# Designing a minibinder for a bacterial acetyltransferase

The target is a bacterial acetyltransferase.

Target sequence: MKNPFKLFTVPFRMLQARISPEKYARKIGVNAKGFFRIYGDAYSCFGTEPWIITLGNNVHITKNVEFITHDGATLLYRDQIPDLEITKPIIVGDNVYIGVHTVILPGVKIGNNVIIGAGSVVTKDIPDNSVAVGTPARVIKSSQEYLEKAKRESLHLGHLKGKEKDAALRSYYGYES

Starting binder: MSVEELLQLFVRLFRQTVDKMRREGASSSELRKFASQMSKLAEKIETEFGLKEEQKMVLASWLAITSE

In silico complex, binder last:
Amino acid sequence: MKNPFKLFTVPFRMLQARISPEKYARKIGVNAKGFFRIYGDAYSCFGTEPWIITLGNNVHITKNVEFITHDGATLLYRDQIPDLEITKPIIVGDNVYIGVHTVILPGVKIGNNVIIGAGSVVTKDIPDNSVAVGTPARVIKSSQEYLEKAKRESLHLGHLKGKEKDAALRSYYGYES
Amino acid sequence: MSVEELLQLFVRLFRQTVDKMRREGASSSELRKFASQMSKLAEKIETEFGLKEEQKMVLASWLAITSE
Repeated sequence: MKNPFKLFTVPFRMLQARISPEKYARKIGVNAKGFFRIYGDAYSCFGTEPWIITLGNNVHITKNVEFITHDGATLLYRDQIPDLEITKPIIVGDNVYIGVHTVILPGVKIGNNVIIGAGSVVTKDIPDNSVAVGTPARVIKSSQEYLEKAKRESLHLGHLKGKEKDAALRSYYGYES
Repeated sequence: MSVEELLQLFVRLFRQTVDKMRREGASSSELRKFASQMSKLAEKIETEFGLKEEQKMVLASWLAITSE
């Protein structure tokens, strides 16, 4: 019988990516310069060349974010141009929040103090201090403007956790159990 | 895929491998050696990942497979 442990390699990596996604990301080669957090499964998050991705400090990657480092559409022209290849680094700065279901394309540089809204497709660089949303992503406001609005709309519950926070939210909105 | 589903996949792959080894004429000694190696992998998963009690119970089913 051939090496039976080969069958367990993929399931083991999937488990690592689910339970310890930040460790998994570093293990597969993502260049993280400081603290970062992945709020989901990391198995398919970092594409085919994870070692070409750089993350700054305090980067928050939510569920179903995909970094695409390789342009697979070049395959359509490989018969005529056998060595055609587009693979480019993705660089994320410091203090960045990447909303759920965001796709980031090859060669994109996301600056510092950036918020990417859910469901975005980031096709171009995002400058510092920006909130960008959409498909394709466009800057819609500064991160300072976002902060000022968030201060006005705050429920003042962010310091609470778990059941205490849940109870406070239920009381605020009238969802008593 | 949930952690529980992944752990159940480990159990299914282990069972399939044992069944294949038996069909190919593996001895009881060879089966026990493989099961011992898989038990070490299960221990690594439990210690490295800090599994919950129900997750540990899924992995414990590996020992039952080797008694068949």

All structures and binding changes here are a computational model's predictions, not laboratory observations.

## 1. Binder positions 10, 24, 34 and 49

What happens if we mutate phenylalanine 10 to lysine, glutamate 24 to aspartate, and phenylalanines 34 and 49 to tyrosine? The combination is predicted to diminish binding, so the starting design remains the baseline. Three hydrophobic side chains become more polar, but neither design has a reliable placement on the target, so contacts cannot explain the loss.

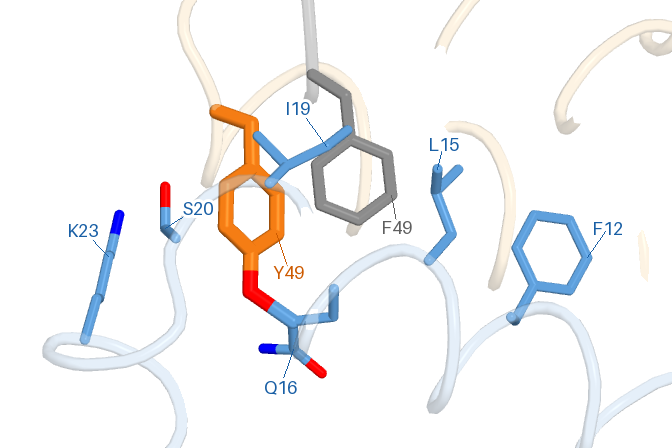
Phenylalanine 49 to tyrosine, with the old side chain gray, the new one orange, and target residues including Phe12, Leu15 and Ile19 blue. The close-ups each come from a single predicted structure, whose polar contacts are dashed; the text goes by what most predictions agree on, which may be fewer bonds.

## 2. Binder positions 1, 13, 24 and 48

How about methionine 1 to phenylalanine, leucine 13 to valine, glutamate 24 to threonine and glutamate 48 to glutamine? The modelled interaction gets weaker. Two negative charges go, and the first helix gains valine and threonine, which generally favor helices less. With the binding mode still unsettled, no single cause can be identified.

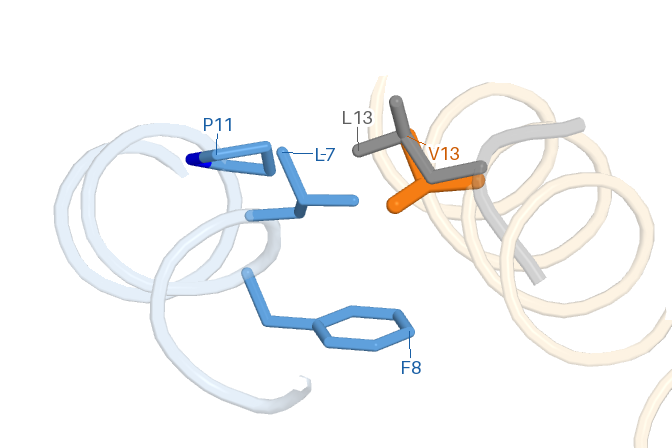
Leucine 13 to valine, with target Leu7, Phe8 and Pro11.

## 3. Binder positions 10 and 48

What follows from phenylalanine 10 to glutamate with glutamate 48 to serine? This pair is expected to reduce affinity. The first helix trades an aromatic ring for a charge and the second loses a charge, but there are no dependable contacts to interpret.

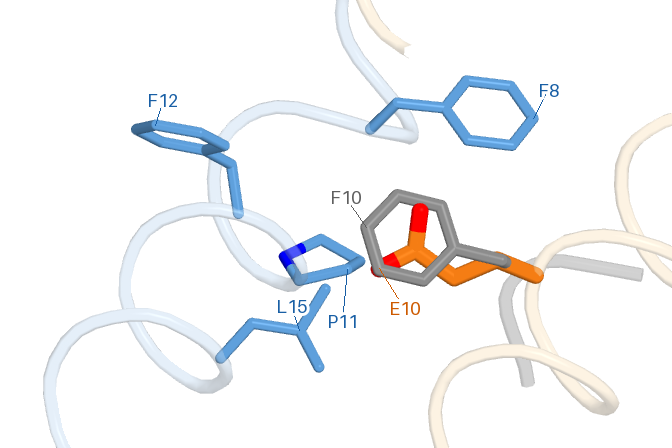
Phenylalanine 10 to glutamate, with target Phe8, Pro11, Phe12 and Leu15.

## 4. Binder positions 7 and 34

What if we mutate both leucine 7 and phenylalanine 34 to methionine? By the model, this design is less likely to bind. Methionine keeps a hydrophobic side chain on each helix while adding flexibility. The binder's position stays uncertain, leaving the decline unexplained.

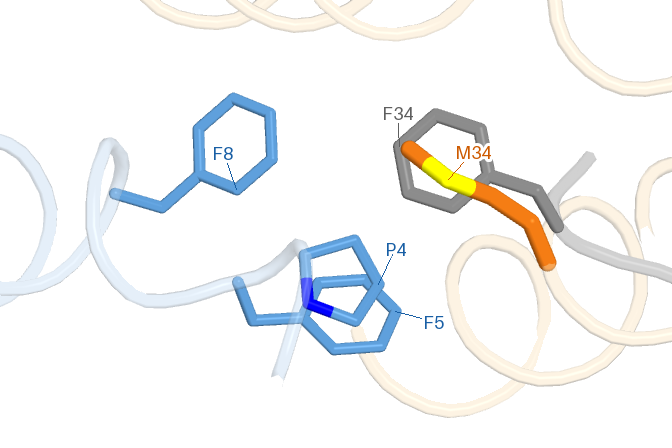
Phenylalanine 34 to methionine, with target Pro4, Phe5 and Phe8.

## 5. Binder positions 1, 13, 14 and 49

Where do methionine 1 to glutamine, leucine 13 to alanine, phenylalanine 14 to tryptophan and phenylalanine 49 to valine take us? Together they are predicted to be damaging. One hydrophobic side chain grows and two shrink, but without a credible complex we cannot tell which matters.

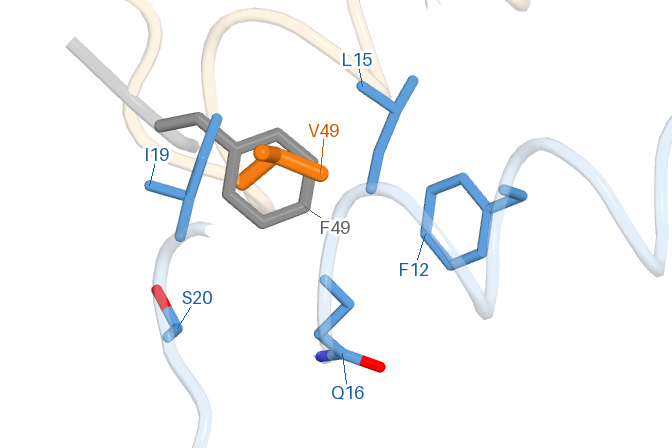
Phenylalanine 49 to valine, with target Phe12, Leu15, Gln16 and Ile19.

## 6. Binder position 34

What does phenylalanine 34 to tryptophan do alone? It is predicted to be tolerated, with about the same binding. The larger ring on the second helix does not settle how the proteins meet, and it is not kept.

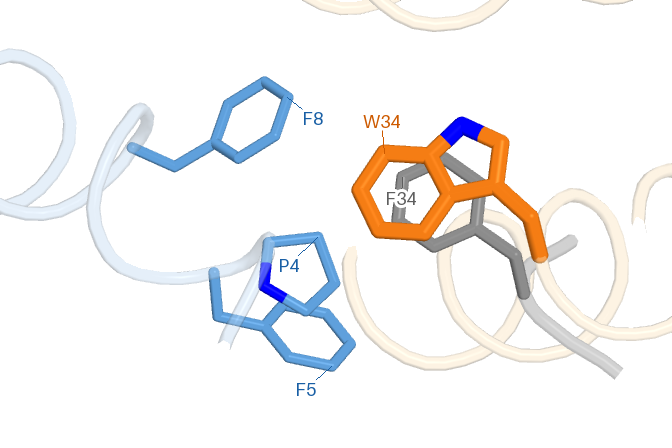
Phenylalanine 34 to tryptophan, with target Pro4, Phe5 and Phe8.

## 7. Binder positions 17 and 38

How does the binder respond to threonine 17 to serine and methionine 38 to lysine? Expected affinity hardly changes, and the baseline stands. A placement does emerge, with Ser17 grazing target Pro4 and Leu7, and Lys38 brushing target Phe5. Small or charged side chains may have little to offer these nonpolar neighbors.

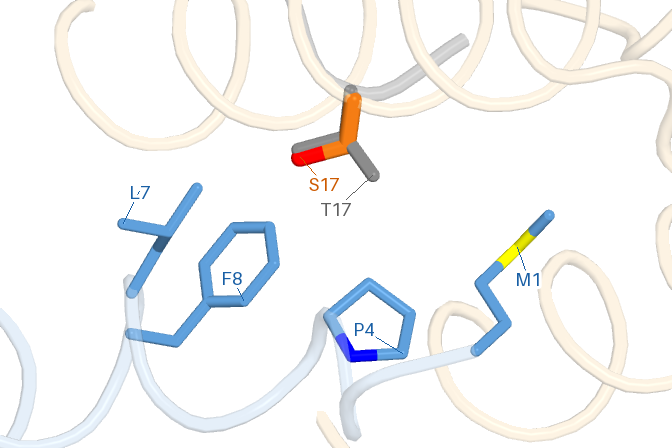
Threonine 17 to serine, with target Pro4, Leu7 and Phe8.

## 8. Binder positions 3 and 44

What comes of valine 3 to phenylalanine and lysine 44 to leucine? The pair is predicted to diminish binding. Both helices gain hydrophobic surface, yet no definite interface forms, so contacts offer no reason for the result.

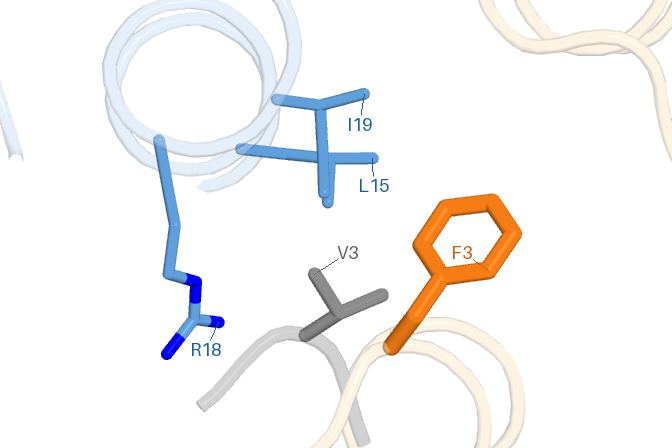
Valine 3 to phenylalanine, with target Leu15, Arg18 and Ile19.

## 9. Binder positions 6, 13, 45 and 48

How do leucine 6 to tyrosine, leucine 13 to aspartate, isoleucine 45 to phenylalanine and glutamate 48 to glutamine fare? Binding becomes less likely, by the model. Aspartate generally fits poorly within a helix, but among four mutations and with no trustworthy placement, its role is a guess.

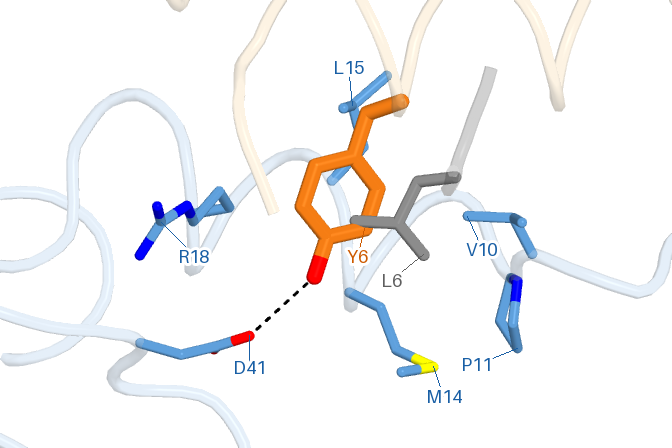
Leucine 6 to tyrosine, with target Pro11, Met14, Leu15 and Arg18.

## 10. Binder position 17

What about threonine 17 to glutamine? This mutation is predicted to boost binding, and the design becomes the baseline. The binder now takes a defined position, with Gln17 on its first helix resting against target Leu7. Glutamine reaches farther than threonine or serine, and favors helices more, so it may both supply packing and steady the helix.

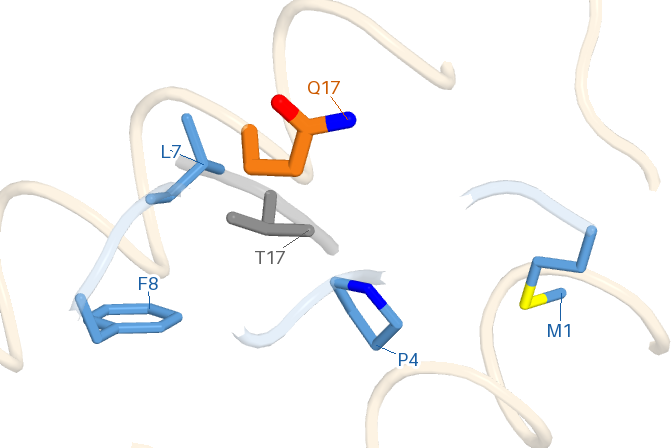
Threonine 17 to glutamine, with target Pro4, Leu7 and Phe8.

## 11. Binder positions 17, 30, 33 and 49

From there, what is the effect of glutamine 17 to isoleucine, glutamate 30 to tyrosine, lysine 33 to arginine and phenylalanine 49 to methionine? The modelled interaction weakens, and the Gln17 design stays the baseline.

In that baseline, Glu30 has no lasting target contact, Lys33 meets target Met1, and Phe49 lies across target Phe12, Leu15, Gln16 and Ile19. The new design has no secure placement. Losing Phe49's broad ring or the newly gained glutamine could be responsible, but their effects cannot be separated.

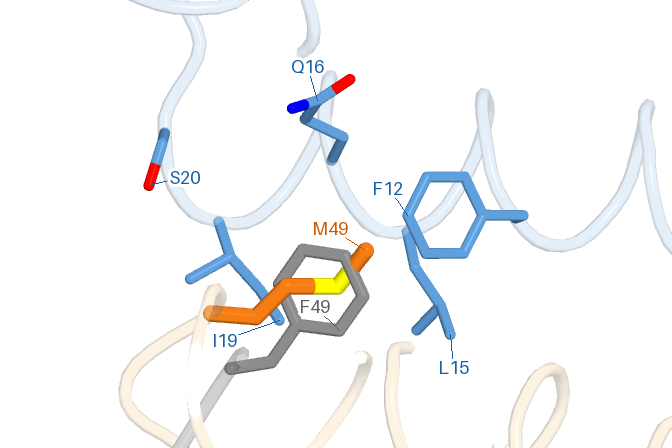
Phenylalanine 49 to methionine, with target Phe12, Leu15, Gln16 and Ile19.

## 12. Binder position 41

What difference does leucine 41 to isoleucine make? It is expected to reduce affinity and is set aside. Leu41, on the second helix, nestles against target Phe5 and Phe8, whereas with Ile41 the binding mode becomes uncertain. Isoleucine branches closer to the backbone, which may spoil the fit among this baseline's surrounding side chains.

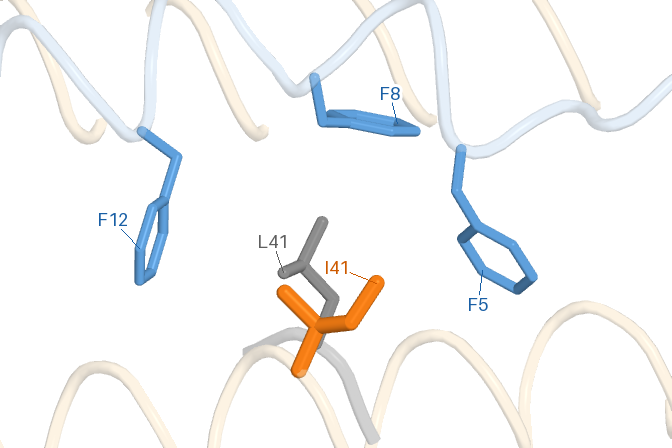
Leucine 41 to isoleucine, with target Phe5, Phe8 and Phe12.

## 13. Binder positions 41 and 45

And if leucine 41 to isoleucine comes with isoleucine 45 to glutamate? This too is predicted to be damaging. The baseline's Ile45 touches target Phe12, one helical turn beyond Leu41, and neither replacement has reliable contacts. Since Ile41 alone already lowers predicted binding here, we learn little about the glutamate.

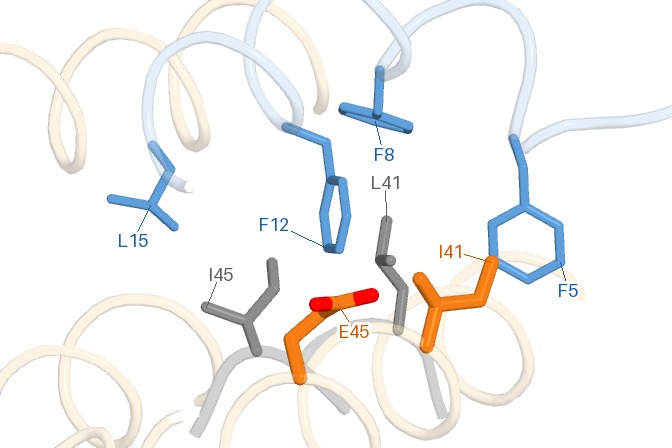
Leucine 41 to isoleucine and isoleucine 45 to glutamate, laid onto the baseline's pose, with target Phe5, Phe8 and Phe12.

## 14. Binder positions 13 and 41

What should we expect from leucine 13 to alanine with leucine 41 to aspartate? The model makes this design less likely to bind. In the baseline, the two leucines reach target Phe8 from different helices. Shortening one and putting a charge at the other probably strips hydrophobic cover from that ring, and the placement is lost.

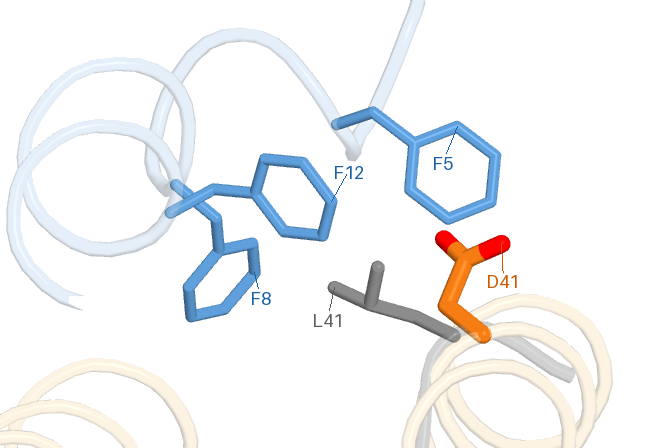
Leucine 41 to aspartate, laid onto the baseline's pose, with target Phe5, Phe8 and Phe12.

## 15. Binder position 9

How does leucine 9 to lysine play out? Predicted binding diminishes. Leu9, on the first helix, sits against target Pro11, while the lysine design finds no settled position. Proline's nonpolar ring offers nothing to a charge, so leucine's compact hydrocarbon tip probably suits it better.

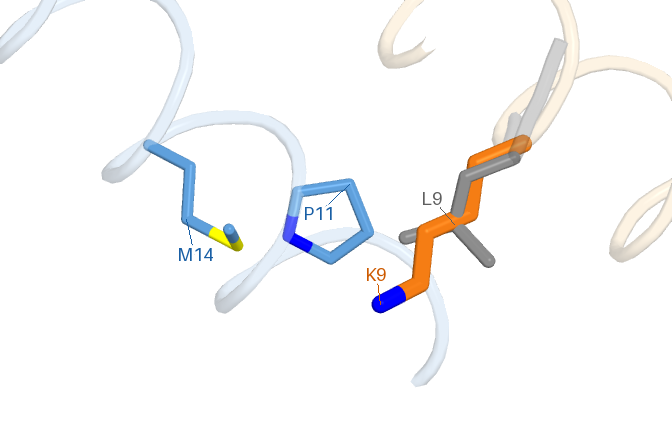
Leucine 9 to lysine, with target Pro11 and Met14.

## 16. Binder positions 9 and 10

What happens with leucine 9 to methionine and phenylalanine 10 to tyrosine? The modelled interaction gets much weaker, and the baseline holds. Its Phe10 sits among target Phe8, Pro11 and Phe12, with Leu9 also on Pro11. Neither mutated position keeps dependable contacts. Tyrosine's hydroxyl may lack a partner in this nonpolar spot, though methionine could share the blame.

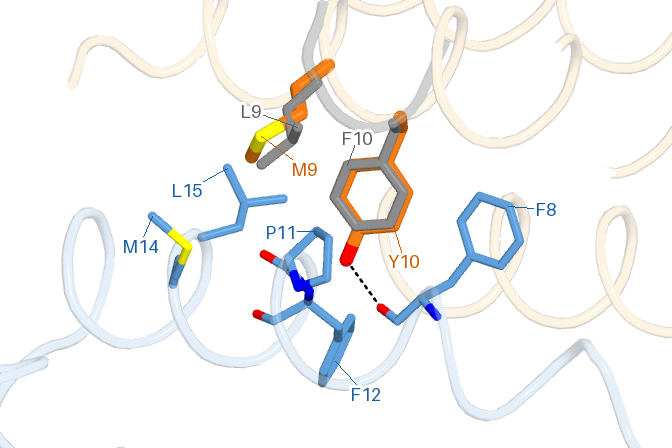
Phenylalanine 10 to tyrosine and leucine 9 to methionine, with target Phe8, Pro11 and Phe12.

## 17. Binder positions 6, 10, 37 and 45

What results from leucine 6 to isoleucine, phenylalanine 10 to isoleucine, glutamine 37 to glutamate and isoleucine 45 to glutamate? The set is expected to enhance affinity, and all four enter the baseline.

Ile6 keeps leucine's contacts with target Met14 and Leu15, and Ile10 keeps those with target Phe8, Pro11 and Phe12, so position 10 apparently needs no aromatic ring. Position 37 shifts from target Pro4 to Phe5. Glu45 still lies against target Phe12, and now also touches and hydrogen-bonds to target Gln16. Its hydrocarbon stem and polar tip plausibly suit this mixed surface.

Elsewhere, binder Val3, Gln17 and Phe34 pick up target Arg18, Pro4 and Phe5, respectively. Binder Leu41 leaves target Phe8, and binder Lys44 and Phe49 leave target Phe12. The interface rearranges, and no single mutation can take the credit.

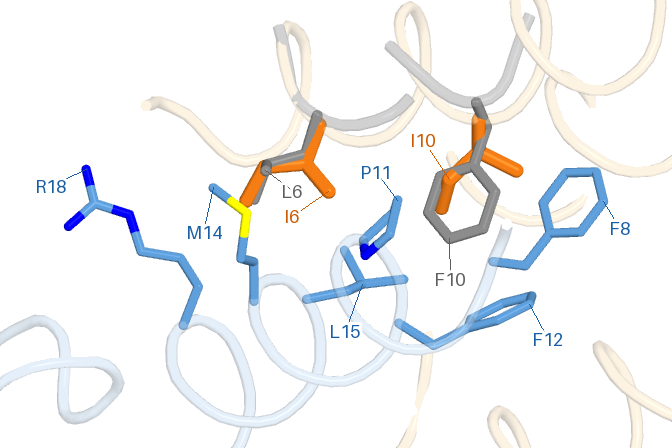
Phenylalanine 10 to isoleucine and leucine 6 to isoleucine, with target Phe8, Pro11, Phe12, Met14 and Leu15.

## 18. Binder positions 41 and 46

On this baseline, what do leucine 41 to isoleucine and glutamate 46 to methionine do? They are predicted to be highly advantageous, and both are kept.

Leu41 touches target Phe12 here, and Ile41 adds target Phe5. Glu46 has no consistent target contact, but Met46 settles against target Phe12, Leu15 and Gln16, plausibly because a flexible, uncharged chain suits that largely nonpolar patch. Binder Ala42 also reaches target Phe12, and a backbone hydrogen bond now links binder Glu45 and target Gln16.

Ile41 lowers predicted binding in design 12, so either its effect depends on its neighbors or Met46 outweighs it.

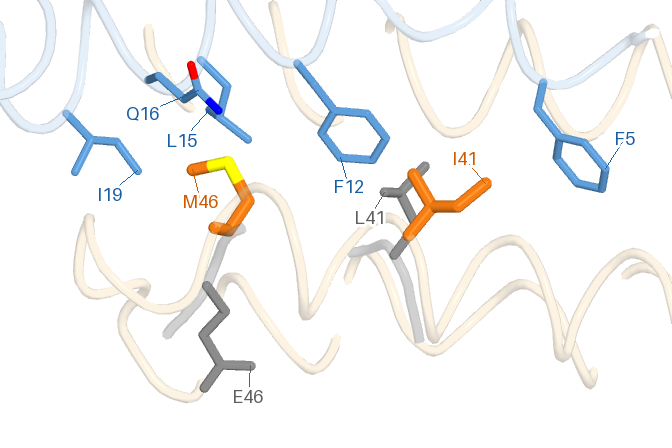
Glutamate 46 to methionine and leucine 41 to isoleucine, with target Phe5, Phe12, Leu15 and Gln16.

## The resulting binder

Design 18 is the best overall, with a well-defined modelled interface and far stronger predicted binding than the start. It carries Ile6, Ile10, Gln17, Glu37, Ile41, Glu45 and Met46.

Final binder: MSVEEILQLIVRLFRQQVDKMRREGASSSELRKFASEMSKIAEKEMTEFGLKEEQKMVLASWLAITSE

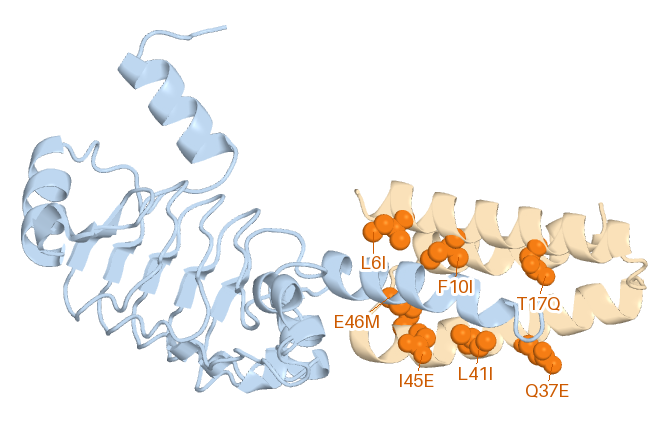
The final complex, with the target pale blue, the binder pale orange, and side chains that differ from the start as orange spheres.

## What does this target want?

The predictions favor hydrophobic cover for the target's N-terminal helical region, especially Phe5, Phe8, Pro11, Phe12 and Leu15. The binder's first helix supplies aliphatic side chains at 6, 7, 9, 10 and 13, along with Phe14. Its second supplies Phe34, Met38, Ile41, Ala42 and Met46.

At the edges, they favor longer polar side chains. Binder Gln17 rests on target Pro4, while binder Glu45 hydrogen-bonds to target Gln16 and forms a salt bridge with target Lys27. Binder Phe49 adds a broad ring against target Gln16, Lys23, Tyr24 and Lys27.

The predictions argue against lysine at binder position 9. Less directly, since these mutations come in groups, they discourage charges at 10, 13 and 41, a hydroxyl at 10, and shrinking 13 or 49. Shape at 41 is best judged together with its neighbors, since isoleucine appears in both weaker and stronger modelled complexes.